Target: sporulation initiation factor Spo0A C-terminal domain-containing protein, from Cuneatibacter sp. NSJ-177

Target sequence: MYTKLVKSVILRIAGRPTAIGYRQLTKAVTLVYQSGGTDRNLTTVIYPQIAEEMGSTPQTVARNIARAVEDCWEHGDRKNLEGIARRRLNEKPSPGELIYYIYQYCADMLDGRIKQ

Starting minibinder sequence: MSFTDRILSRIENAIDRLAAAFNNDDFTDAQIDDQIDKFLDLEFDFEDVEDQLGGGGGRRRRRRLRRLRRRFYRLIRRLRRRRRRRRRRRRRRH

Here is the predicted structure of the unmutated complex.
């Protein structure tokens, strides 16, 4: 349920939704949710776990997700991105910021605090 | 100097080298693409610093990281725009 919601939200902000980085972004948000969403451990836990699952390296995962974030910013729907972040965005968010925005938005939707 | 400050300084030096390369206009389109890809590998270092900074106590370093990231992506965008302009010039010559 959570992962399907994350995919649908990412599709609303993606510019080029077929990029590998969007799959890795989905996994990252899902892993943050499964960990309770309290602390960031992107380089020590999240990225290494994605890299292991997909036969890659943490550095490559970081690059792929950063490219997806850049794609959202440059080619995606900026209004939808700001809607997911629930704030105005004067500059491109970091990968960690976007992961957390999506995580929080989807969690609040499941809890009924945000309407579709 | 702390470990985090050393990483931030390494990032800043890499950005300075990218800026210097941009100013010289010596790169071919392929070399520009190589530079962009090479510097996008810094994303792990950006995230590593953010993870280490965590919450409070890191506000000044977090602001510095934000400025470096902003400068980094501004340079990347300028390099990509310069490549697009060169492609348009080559097309118009043919």
């Amino acid at each position: 349920m959570y992962t399907k919601l994350v995919k649908s939200v990412i599709l609303r902000i993606a510019g080029r939704p077929t990029a590998i980085g969007y799959r890795q972004l989905t996994k990252a948000v899902t892993l943050v949710y499964q960990s309770g969403g309290t602390d960031r451990n992107l380089t020590t836990v999240i990225y290494p776990q994605i890299a292991e699952e997909m036969g890659s390296t943490p550095q490559t995962v970081a690059r792929n997700i950063a490219r997806a974030v850049e794609d959202c910013w440059e080619h995606g729907d900026r209004k939808n991105l700001e809607g997911i972040a629930r704030r105005r965005l004067n500059e491109k968010p970091s990968p960690g910021e976007l992961i957390y925005y999506i995580y929080q938005y989807c969690a609040d939707m499941l809890d009924g605090r945000i309407k579709q | 100097m702390s470990f985090t400050d050393r990483i931030l300084s390494r990032i800043e030096n890499a950005i300075d080298r990218l800026a210097a390369a941009f100013n010289n206009d010596d790169f071919t389109d392929a070399q520009i693409d190589d530079q962009i890809d090479k510097f996008l590998d810094l994303e792990f270092d950006f995230e590593d610093v953010e993870d280490q900074l965590g919450g409070g106590g890191g506000r000044r370093r977090r602001r510095r990281l934000r400025r470096l990231r902003r400068r980094f992506y501004r340079l990347i965008r300028r390099l990509r725009r310069r490549r697009r302009r060169r492609r348009r010039r080559r097309r118009r010559r043919h």

All structures and outcomes here are computed predictions, and none has been tested experimentally.

## Step 1

Q: The starting design has no reliable placement on the target, so none of its contacts can be assigned. What comes of mutating Asp41 to Tyr, in the binder's second helix?

A: Predicted binding is reduced. The variant also lacks a reliable placement, so contacts cannot explain the loss. The starting design remains the running best.

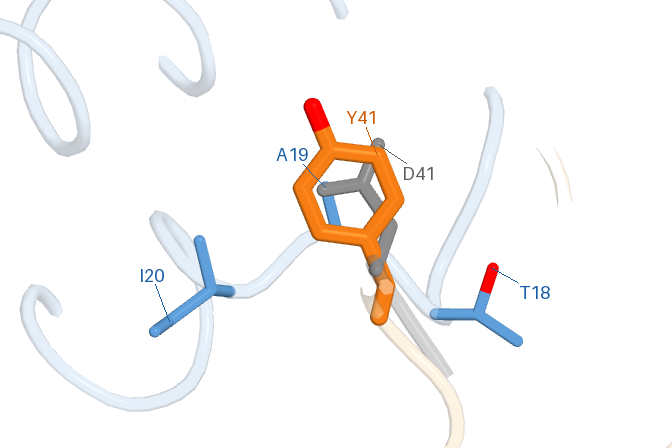
Binder Asp41 to Tyr, with the old side chain in gray, the new one in orange, and target Thr18, Ala19 and Ile20 in blue. Here and below, any dashes link polar atoms that lie close in one sampled model; the text counts only contacts that most of the models share.

## Step 2

Q: The binder takes Leu40 to Gln and Asp51 to Glu in helix 2, plus Arg70 to Tyr in helix 3, all without known partners. How does it fare?

A: Predicted affinity falls, and all three mutations are dropped. The complex is still too uncertain to suggest why.

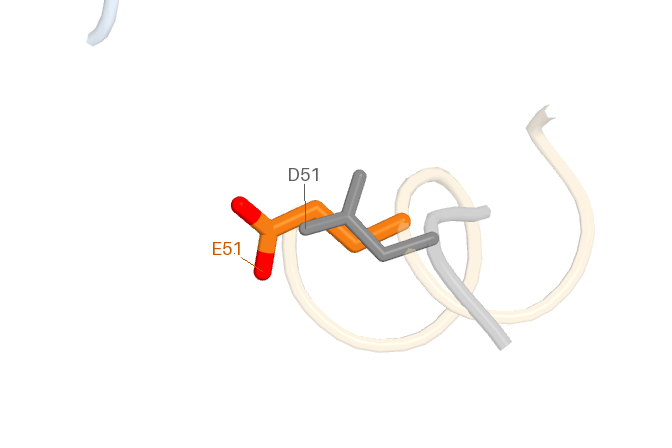
Binder Asp51 to Glu, with no target residue near enough to draw.

## Step 3

Q: What follows from Glu47 to Ala and Glu50 to Leu in binder helix 2, with Ile76 to Thr in helix 3? None has defined contacts beforehand.

A: The modelled interaction gets weaker. No trustworthy interface emerges to account for this, and the starting design stays.

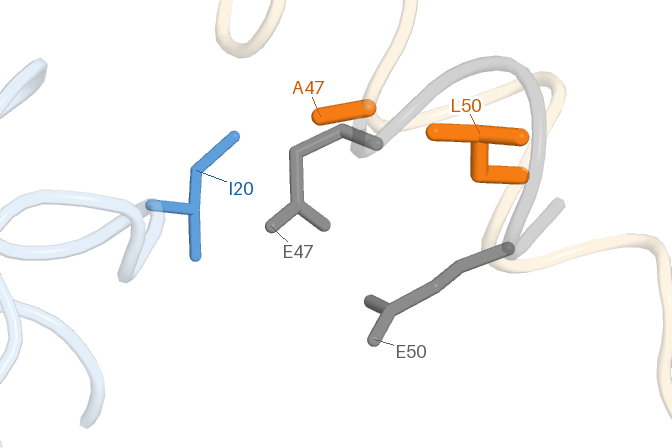
Binder Glu47 to Ala and Glu50 to Leu, with target Ile20.

## Step 4

Q: Two charged binder residues with no established partners become neutral: Glu43 to Gln in helix 2 and Arg80 to Phe in helix 3. What is the effect?

A: Predicted affinity is lower, so neither is kept. The binder's position remains unresolved, as does the cause.

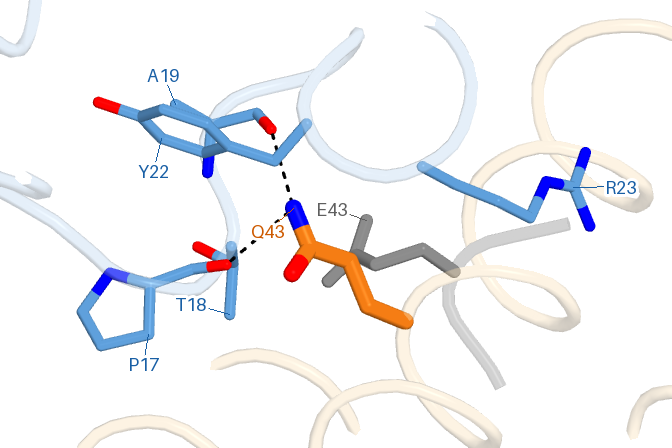
Binder Glu43 to Gln, with target Pro17, Thr18, Ala19, Tyr22 and Arg23.

## Step 5

Q: The only mutation is Asp48 to Gln, at a position in binder helix 2 with no assigned contacts. What happens?

A: Predicted binding is greatly improved, and this becomes the running best. The binder now has a defined placement, with Gln48 against Thr43 in a target loop. A longer, neutral side chain probably reaches the threonine without the cost of partly burying a charge.

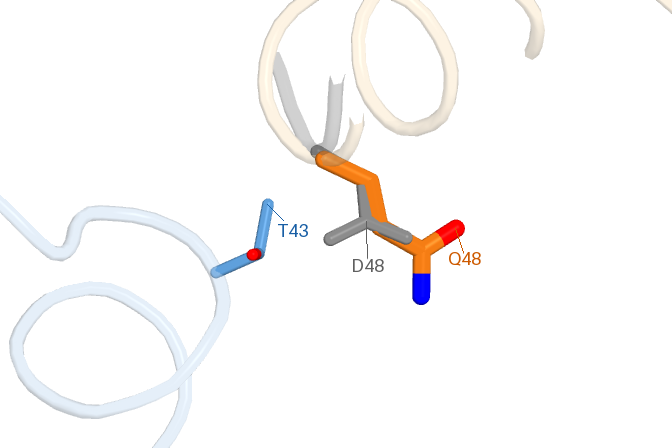
Binder Asp48 to Gln, with target Thr43.

## Step 6

Q: Binder Asp51 touches target Asn41 and hydrogen-bonds to Thr43 and the Leu42 and Thr43 backbone. In binder helix 3, Tyr73 rests on target Lys92, and Arg80 forms a salt bridge with target Glu70. What do Asp51 to Glu, Tyr73 to Arg and Arg80 to Gln do?

A: Predicted affinity rises sharply, and all three are carried forward. Glu51 keeps the hydrogen bonds and extends its packing to target Leu42 and Thr43. Arg73 lies against target Glu91 and pairs with Glu97, while Gln80 hydrogen-bonds to target Glu70 and touches Glu74.

Elsewhere, binder Ile36 and Leu40 gain contact with target Glu70, and Leu40 with Ala66 too, though binder Arg70 loses its salt bridge to target Glu91. Longer reach at 51 and a positive charge near acidic residues at 73 may help, but this step cannot separate the mutations.

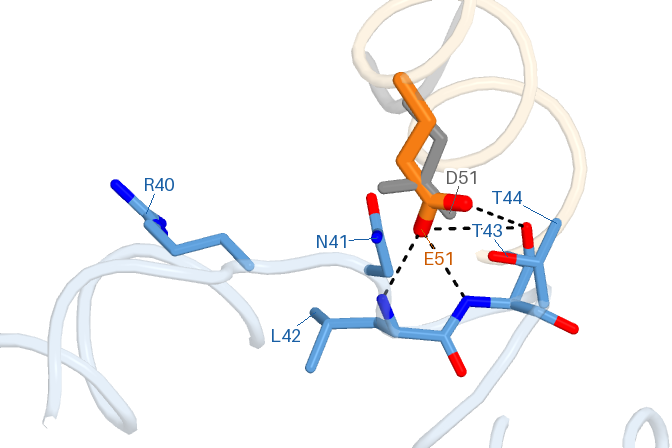
Binder Asp51 to Glu, with the target loop from Arg40 to Thr44.

## Step 7

Q: Binder Leu40 sits against target Ala66, Arg67 and Glu70, and Arg84, in binder helix 3, forms a salt bridge with target Glu74. How do Leu40 to Arg and Arg84 to Ser fare?

A: The modelled interaction gets much weaker, and both are discarded. The binder can no longer be placed reliably. An arginine beside target Arg67 may be repelled, and serine cannot replace the salt bridge, so either could be responsible.

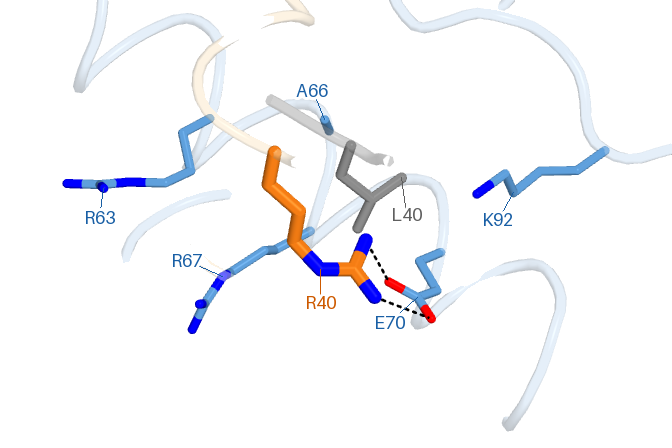
Binder Leu40 to Arg, with target Arg63, Ala66, Arg67, Glu70 and Lys92.

## Step 8

Q: In helix 2, binder Glu43 touches target Ala66 and Pro95 and pairs with Lys92, while binder Phe44 nestles among target Thr43, Tyr47, Pro58, Gln59 and Ala62. Binder Gln80 meets target Glu70 and Glu74. What follows from Glu43 to Trp, Phe44 to Ser and Gln80 to Arg?

A: Predicted affinity falls steeply, and the running best stands. The binder docks differently: Trp43 meets target Thr18, Ser44 grazes target Ile20 and Arg23, and Arg80 hydrogen-bonds to the target backbone at Leu11 and Ala14. Losing the aromatic ring plausibly removes an anchor, although the other mutations may contribute.

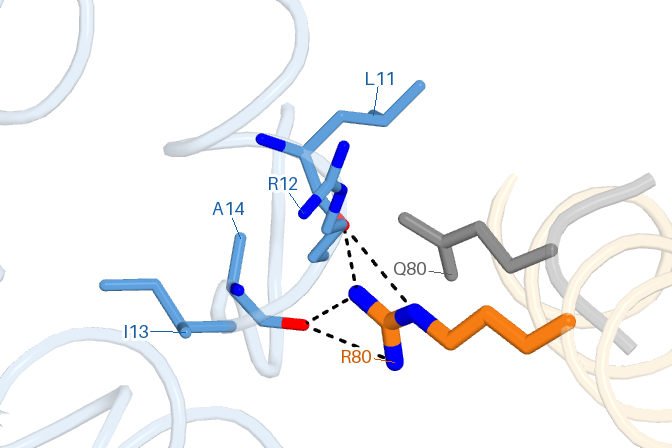
Binder Gln80 to Arg, with target Leu11, Arg12, Ile13 and Ala14.

## Step 9

Q: Binder Ile36, in helix 2, contacts target Glu70, and binder Ile76 just brushes target Lys92. What is the result of Ile36 to Leu and Ile76 to Met?

A: Predicted binding is reduced, so both isoleucines stay. The new side chains keep the same partners, but binder Leu40 loses target Glu70. Binder Arg83 also loses its salt bridge to target Glu74 and approaches the like charge of target Arg16. Even conservative changes of shape seem able to disturb neighbouring contacts.

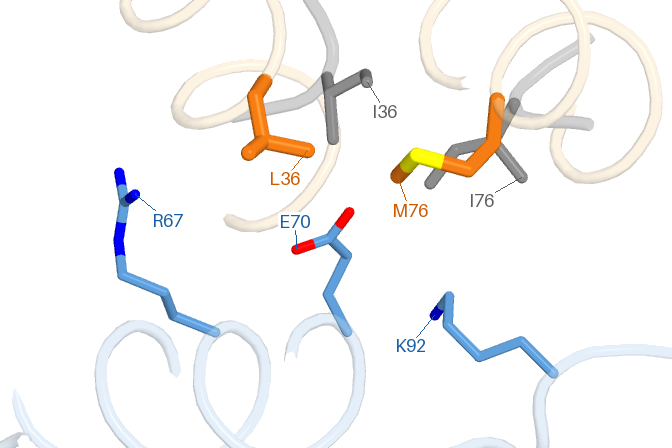
Binder Ile36 to Leu and Ile76 to Met, with target Arg67, Glu70 and Lys92.

## Step 10

Q: Binder Glu51 holds the target loop from Asn41 to Thr43. In binder helix 3, Arg69 skims target Ser94, and Arg77 pairs with target Glu91. What do Glu51 to Tyr, Arg69 to Tyr and Arg77 to Gln bring?

A: Predicted affinity is far lower, and none is kept. No dependable docking remains. Tyrosine probably cannot reproduce the glutamate's backbone hydrogen bonds, and glutamine forfeits a salt bridge, but their shares of the loss are unknown.

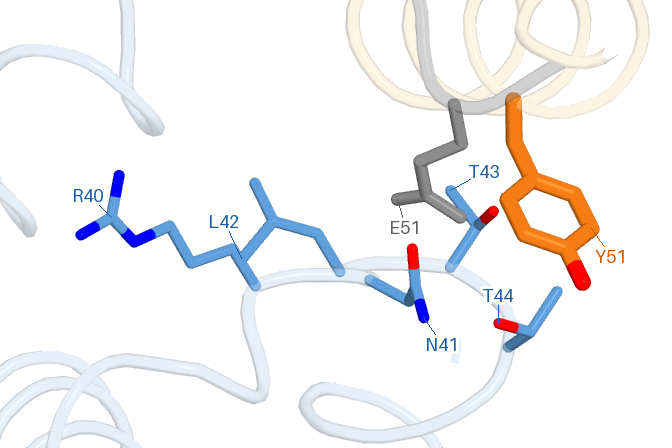
Binder Glu51 to Tyr, with the target loop from Arg40 to Thr44.

## Step 11

Q: Binder Glu43 contacts target Ala66, Pro95 and Lys92, a lysine that binder Ile76 only just reaches. What happens with Glu43 to Thr and Ile76 to Leu?

A: Predicted binding is greatly reduced, and the pair is dropped. The binder's placement becomes uncertain. Threonine is short, uncharged and less suited to helices, making it the likelier cause, though it is not tested alone.

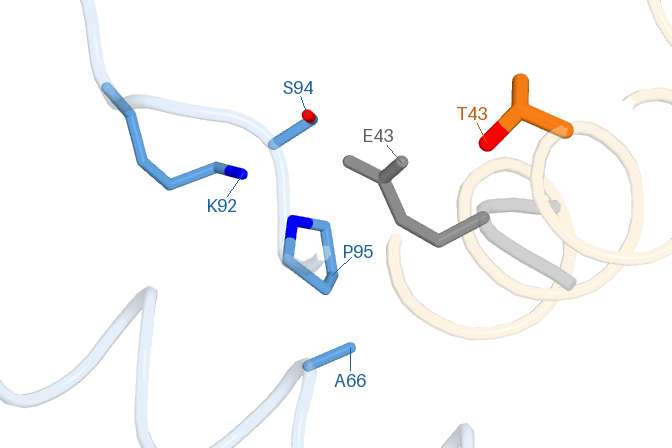
Binder Glu43 to Thr, with target Ala66, Lys92, Ser94 and Pro95.

## Step 12

Q: Neither Asp16 in binder helix 1 nor Asp33 in helix 2 touches the target consistently. How does the design respond to Asp16 to Asn and Asp33 to Glu?

A: The modelled interaction gets stronger, and both join the running best. Asn16 still has no lasting contact, but Glu33 forms a salt bridge with target Arg67. Binder Glu47 also trades its contacts with target Tyr47 for packing against Thr43. Glutamate's extra reach at 33 is a plausible explanation, although Asn16 may play a part.

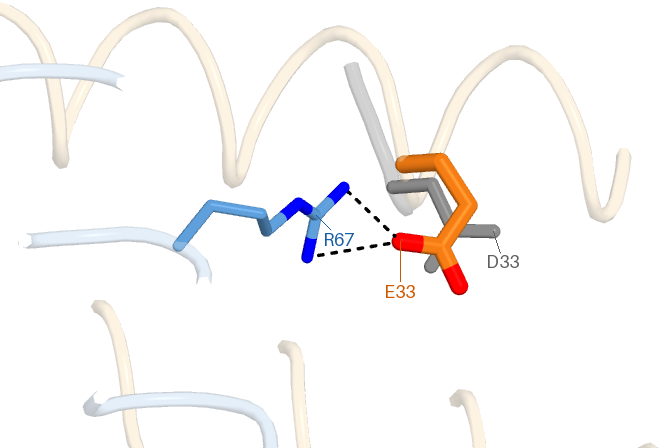
Binder Asp33 to Glu, with target Arg67.

## Step 13

Q: His94, in the loop at the binder's C-terminus, has no regular target partner. What does His94 to Gln do?

A: Predicted binding is essentially unchanged. Gln94 finds no partner either, suggesting that this position lies outside the interface. The running best keeps histidine.

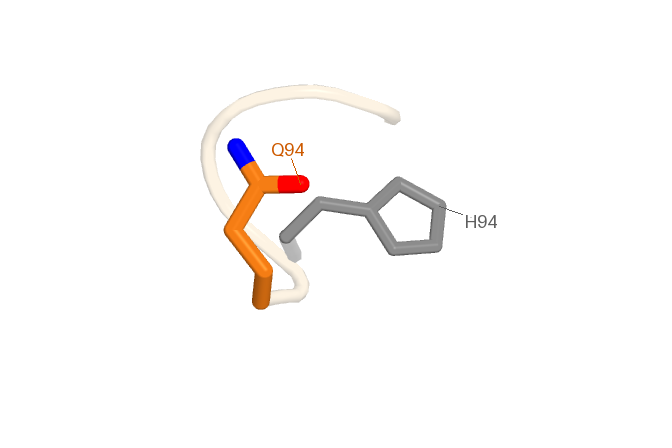
Binder His94 to Gln, with no target residue close enough to show.

## Step 14

Q: Binder Asn16 has no stable contact, Arg73 pairs with target Glu91 and Glu97, and binder Gln80 meets target Glu70 and Glu74. What if Asn16 to Asp, Arg73 to Tyr and Gln80 to Arg restore the starting residues?

A: Predicted affinity falls a long way, and the reversions are discarded. The binder shifts, with Tyr73 on target Lys92 and Arg80 paired with target Glu70. Binder Asp37, Glu47 and Glu51 lose packing against target Arg63, Thr43 and Arg40, respectively. Changes in helix 3 appear to cost both the Arg73 salt bridges and the fit of helix 2.

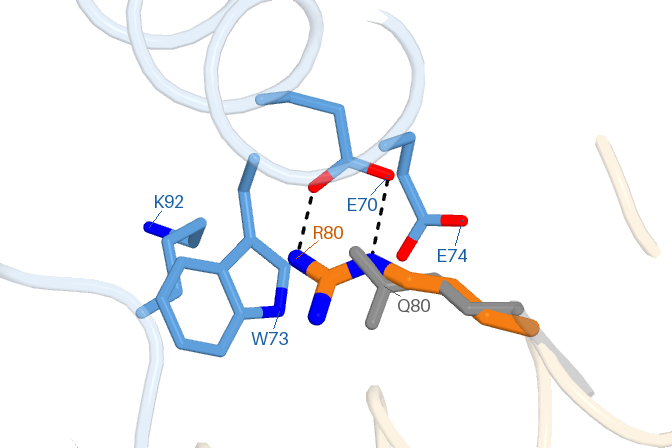
Binder Gln80 to Arg, with target Glu70, Trp73, Glu74 and Lys92.

## Step 15

Q: Binder Phe44 occupies the patch around target Tyr47 and Pro58, binder Glu51 hydrogen-bonds to target Leu42 and Thr43, and binder Arg84 pairs with target Glu74. What comes of Phe44 to Arg, Glu51 to Lys and Arg84 to Ala?

A: The modelled interaction gets far weaker, leaving the running best as it is. The variant has no credible placement. Each mutation could hurt: arginine brings charge to a largely nonpolar patch, lysine cannot accept hydrogen bonds from the backbone, and alanine removes a salt bridge.

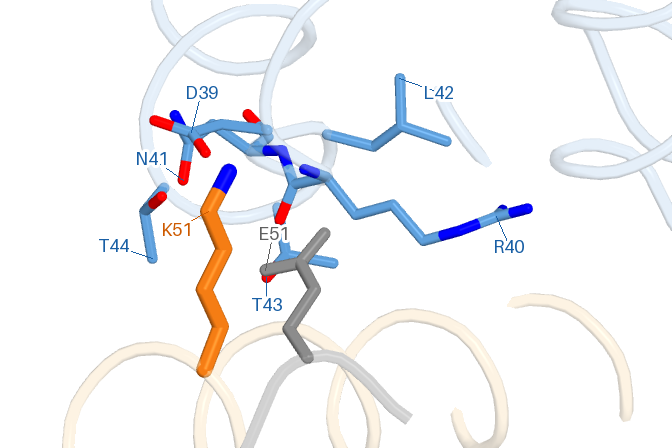
Binder Glu51 to Lys, with target residues Asp39 through Thr44.

## Step 16

Q: Binder Phe44 contacts target Thr43, Tyr47, Pro58, Gln59 and Ala62, while binder Glu47 leans on target Leu42 and Thr43. What is the effect of Phe44 to Tyr and Glu47 to Ala?

A: Predicted affinity holds about level, and neither is adopted. Tyr44 keeps the same partners, while Ala47 makes only glancing contact with target Thr43. Unless the effects cancel, either aromatic ring seems to fit, and the Glu47 side chain adds little.

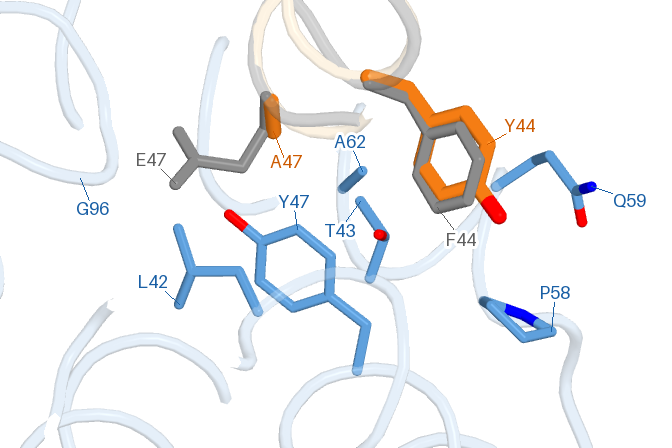
Binder Phe44 to Tyr and Glu47 to Ala, with target Leu42, Thr43, Tyr47, Pro58, Gln59 and Ala62.

## Step 17

Q: Phe22 in binder helix 1 and Asn24 in the following loop make no persistent target contact. How do Phe22 to Ile and Asn24 to Gln fare?

A: The modelled interaction stays much the same, and the running best is retained. Neither new residue engages the target, which probably explains the result.

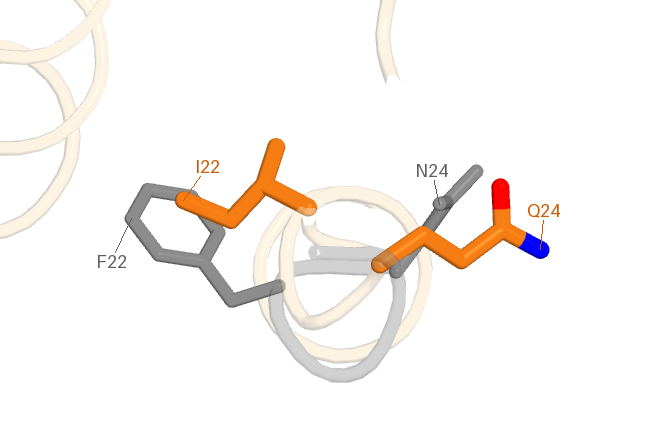
Binder Phe22 to Ile and Asn24 to Gln, with no target residue in drawing range.

## Step 18

Q: Binder Gln80 hydrogen-bonds to target Glu70 and rests against Glu74. What does Gln80 to Arg do by itself?

A: Predicted binding is sharply reduced, so Gln80 stays. Arg80 forms salt bridges with both target glutamates but also presses against the positive charge of target Lys92. Binder Asp37 loses packing on target Arg63, and binder Glu47 moves from target Leu42 and Thr43 to Tyr47 and Gly96. Repulsion and a disturbed helix 2 may outweigh the new salt bridges. This isolated mutation suggests that position 80 also contributes to the outcomes of steps 6, 8 and 14.

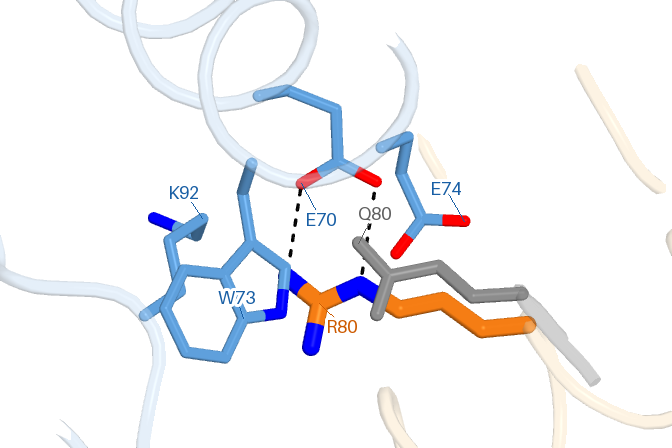
Binder Gln80 to Arg, with target Glu70, Trp73, Glu74 and Lys92.

## Step 19

Q: Binder Glu47 lies against target Leu42 and Thr43, and binder Arg84 pairs with target Glu74. What follows from Glu47 to Asp and Arg84 to Gly?

A: Predicted affinity is much lower, and both are dropped. Asp47 hydrogen-bonds to target Tyr47, while Gly84 has no consistent contact. Glycine removes a salt bridge and may loosen the helix, though the shorter acid at 47 could also matter.

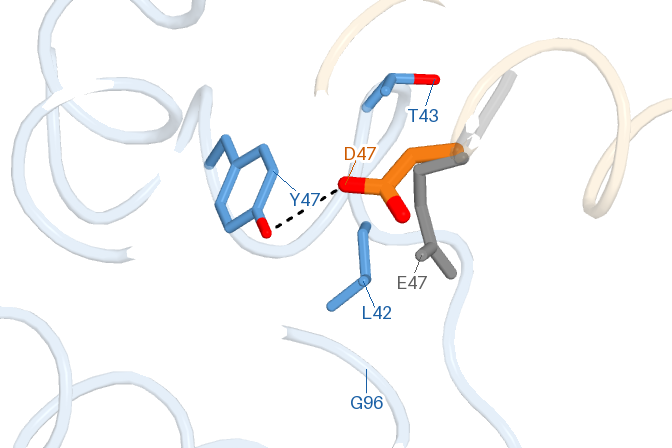
Binder Glu47 to Asp, with target Leu42, Thr43, Tyr47 and Gly96.

## What the predictions favor

The overall best is the design from step 12, with far higher predicted affinity than the start and a confidently modelled interface. It carries Asp16 to Asn, Asp33 to Glu, Asp48 to Gln, Asp51 to Glu, Tyr73 to Arg and Arg80 to Gln.

Final sequence: MSFTDRILSRIENAINRLAAAFNNDDFTDAQIEDQIDKFLDLEFDFEQVEEQLGGGGGRRRRRRLRRLRRRFRRLIRRLQRRRRRRRRRRRRRH

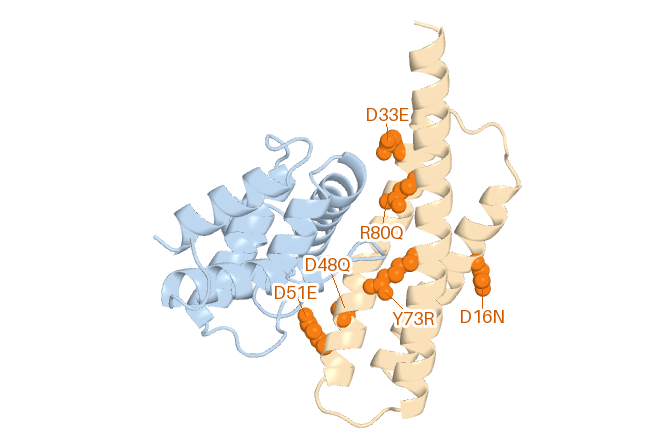
The whole final complex, with the target in pale blue, the binder in pale orange, and side chains that differ from the start as orange spheres.

On binder helix 2, the predictions favor a nonpolar core bordered by acids. Ile36 and Leu40 lie on the target helix around Glu70, and an aromatic ring at binder position 44 covers the patch around target Tyr47 and Pro58. Binder Glu33, Asp37 and Asp41 meet the basic stretch formed by target Arg63 and Arg67, and binder Glu43 pairs with target Lys92. Facing the target's Thr43 loop, neutral Gln48 and hydrogen-bonding Glu51 are favored.

On binder helix 3, they favor arginines at 73 and 77 for the patch of target Glu91 and Glu97, and at 83 and 84 for that of target Glu70 and Glu74, with neutral glutamine at 80.

Single mutations give the clearest predicted warnings: avoid aspartate at binder position 48 and arginine at 80. Combined mutations argue more tentatively against positive charge at 40, 44 or 51, and against losing the ring at 44, the acid at 43 or 51, or the arginine at 84.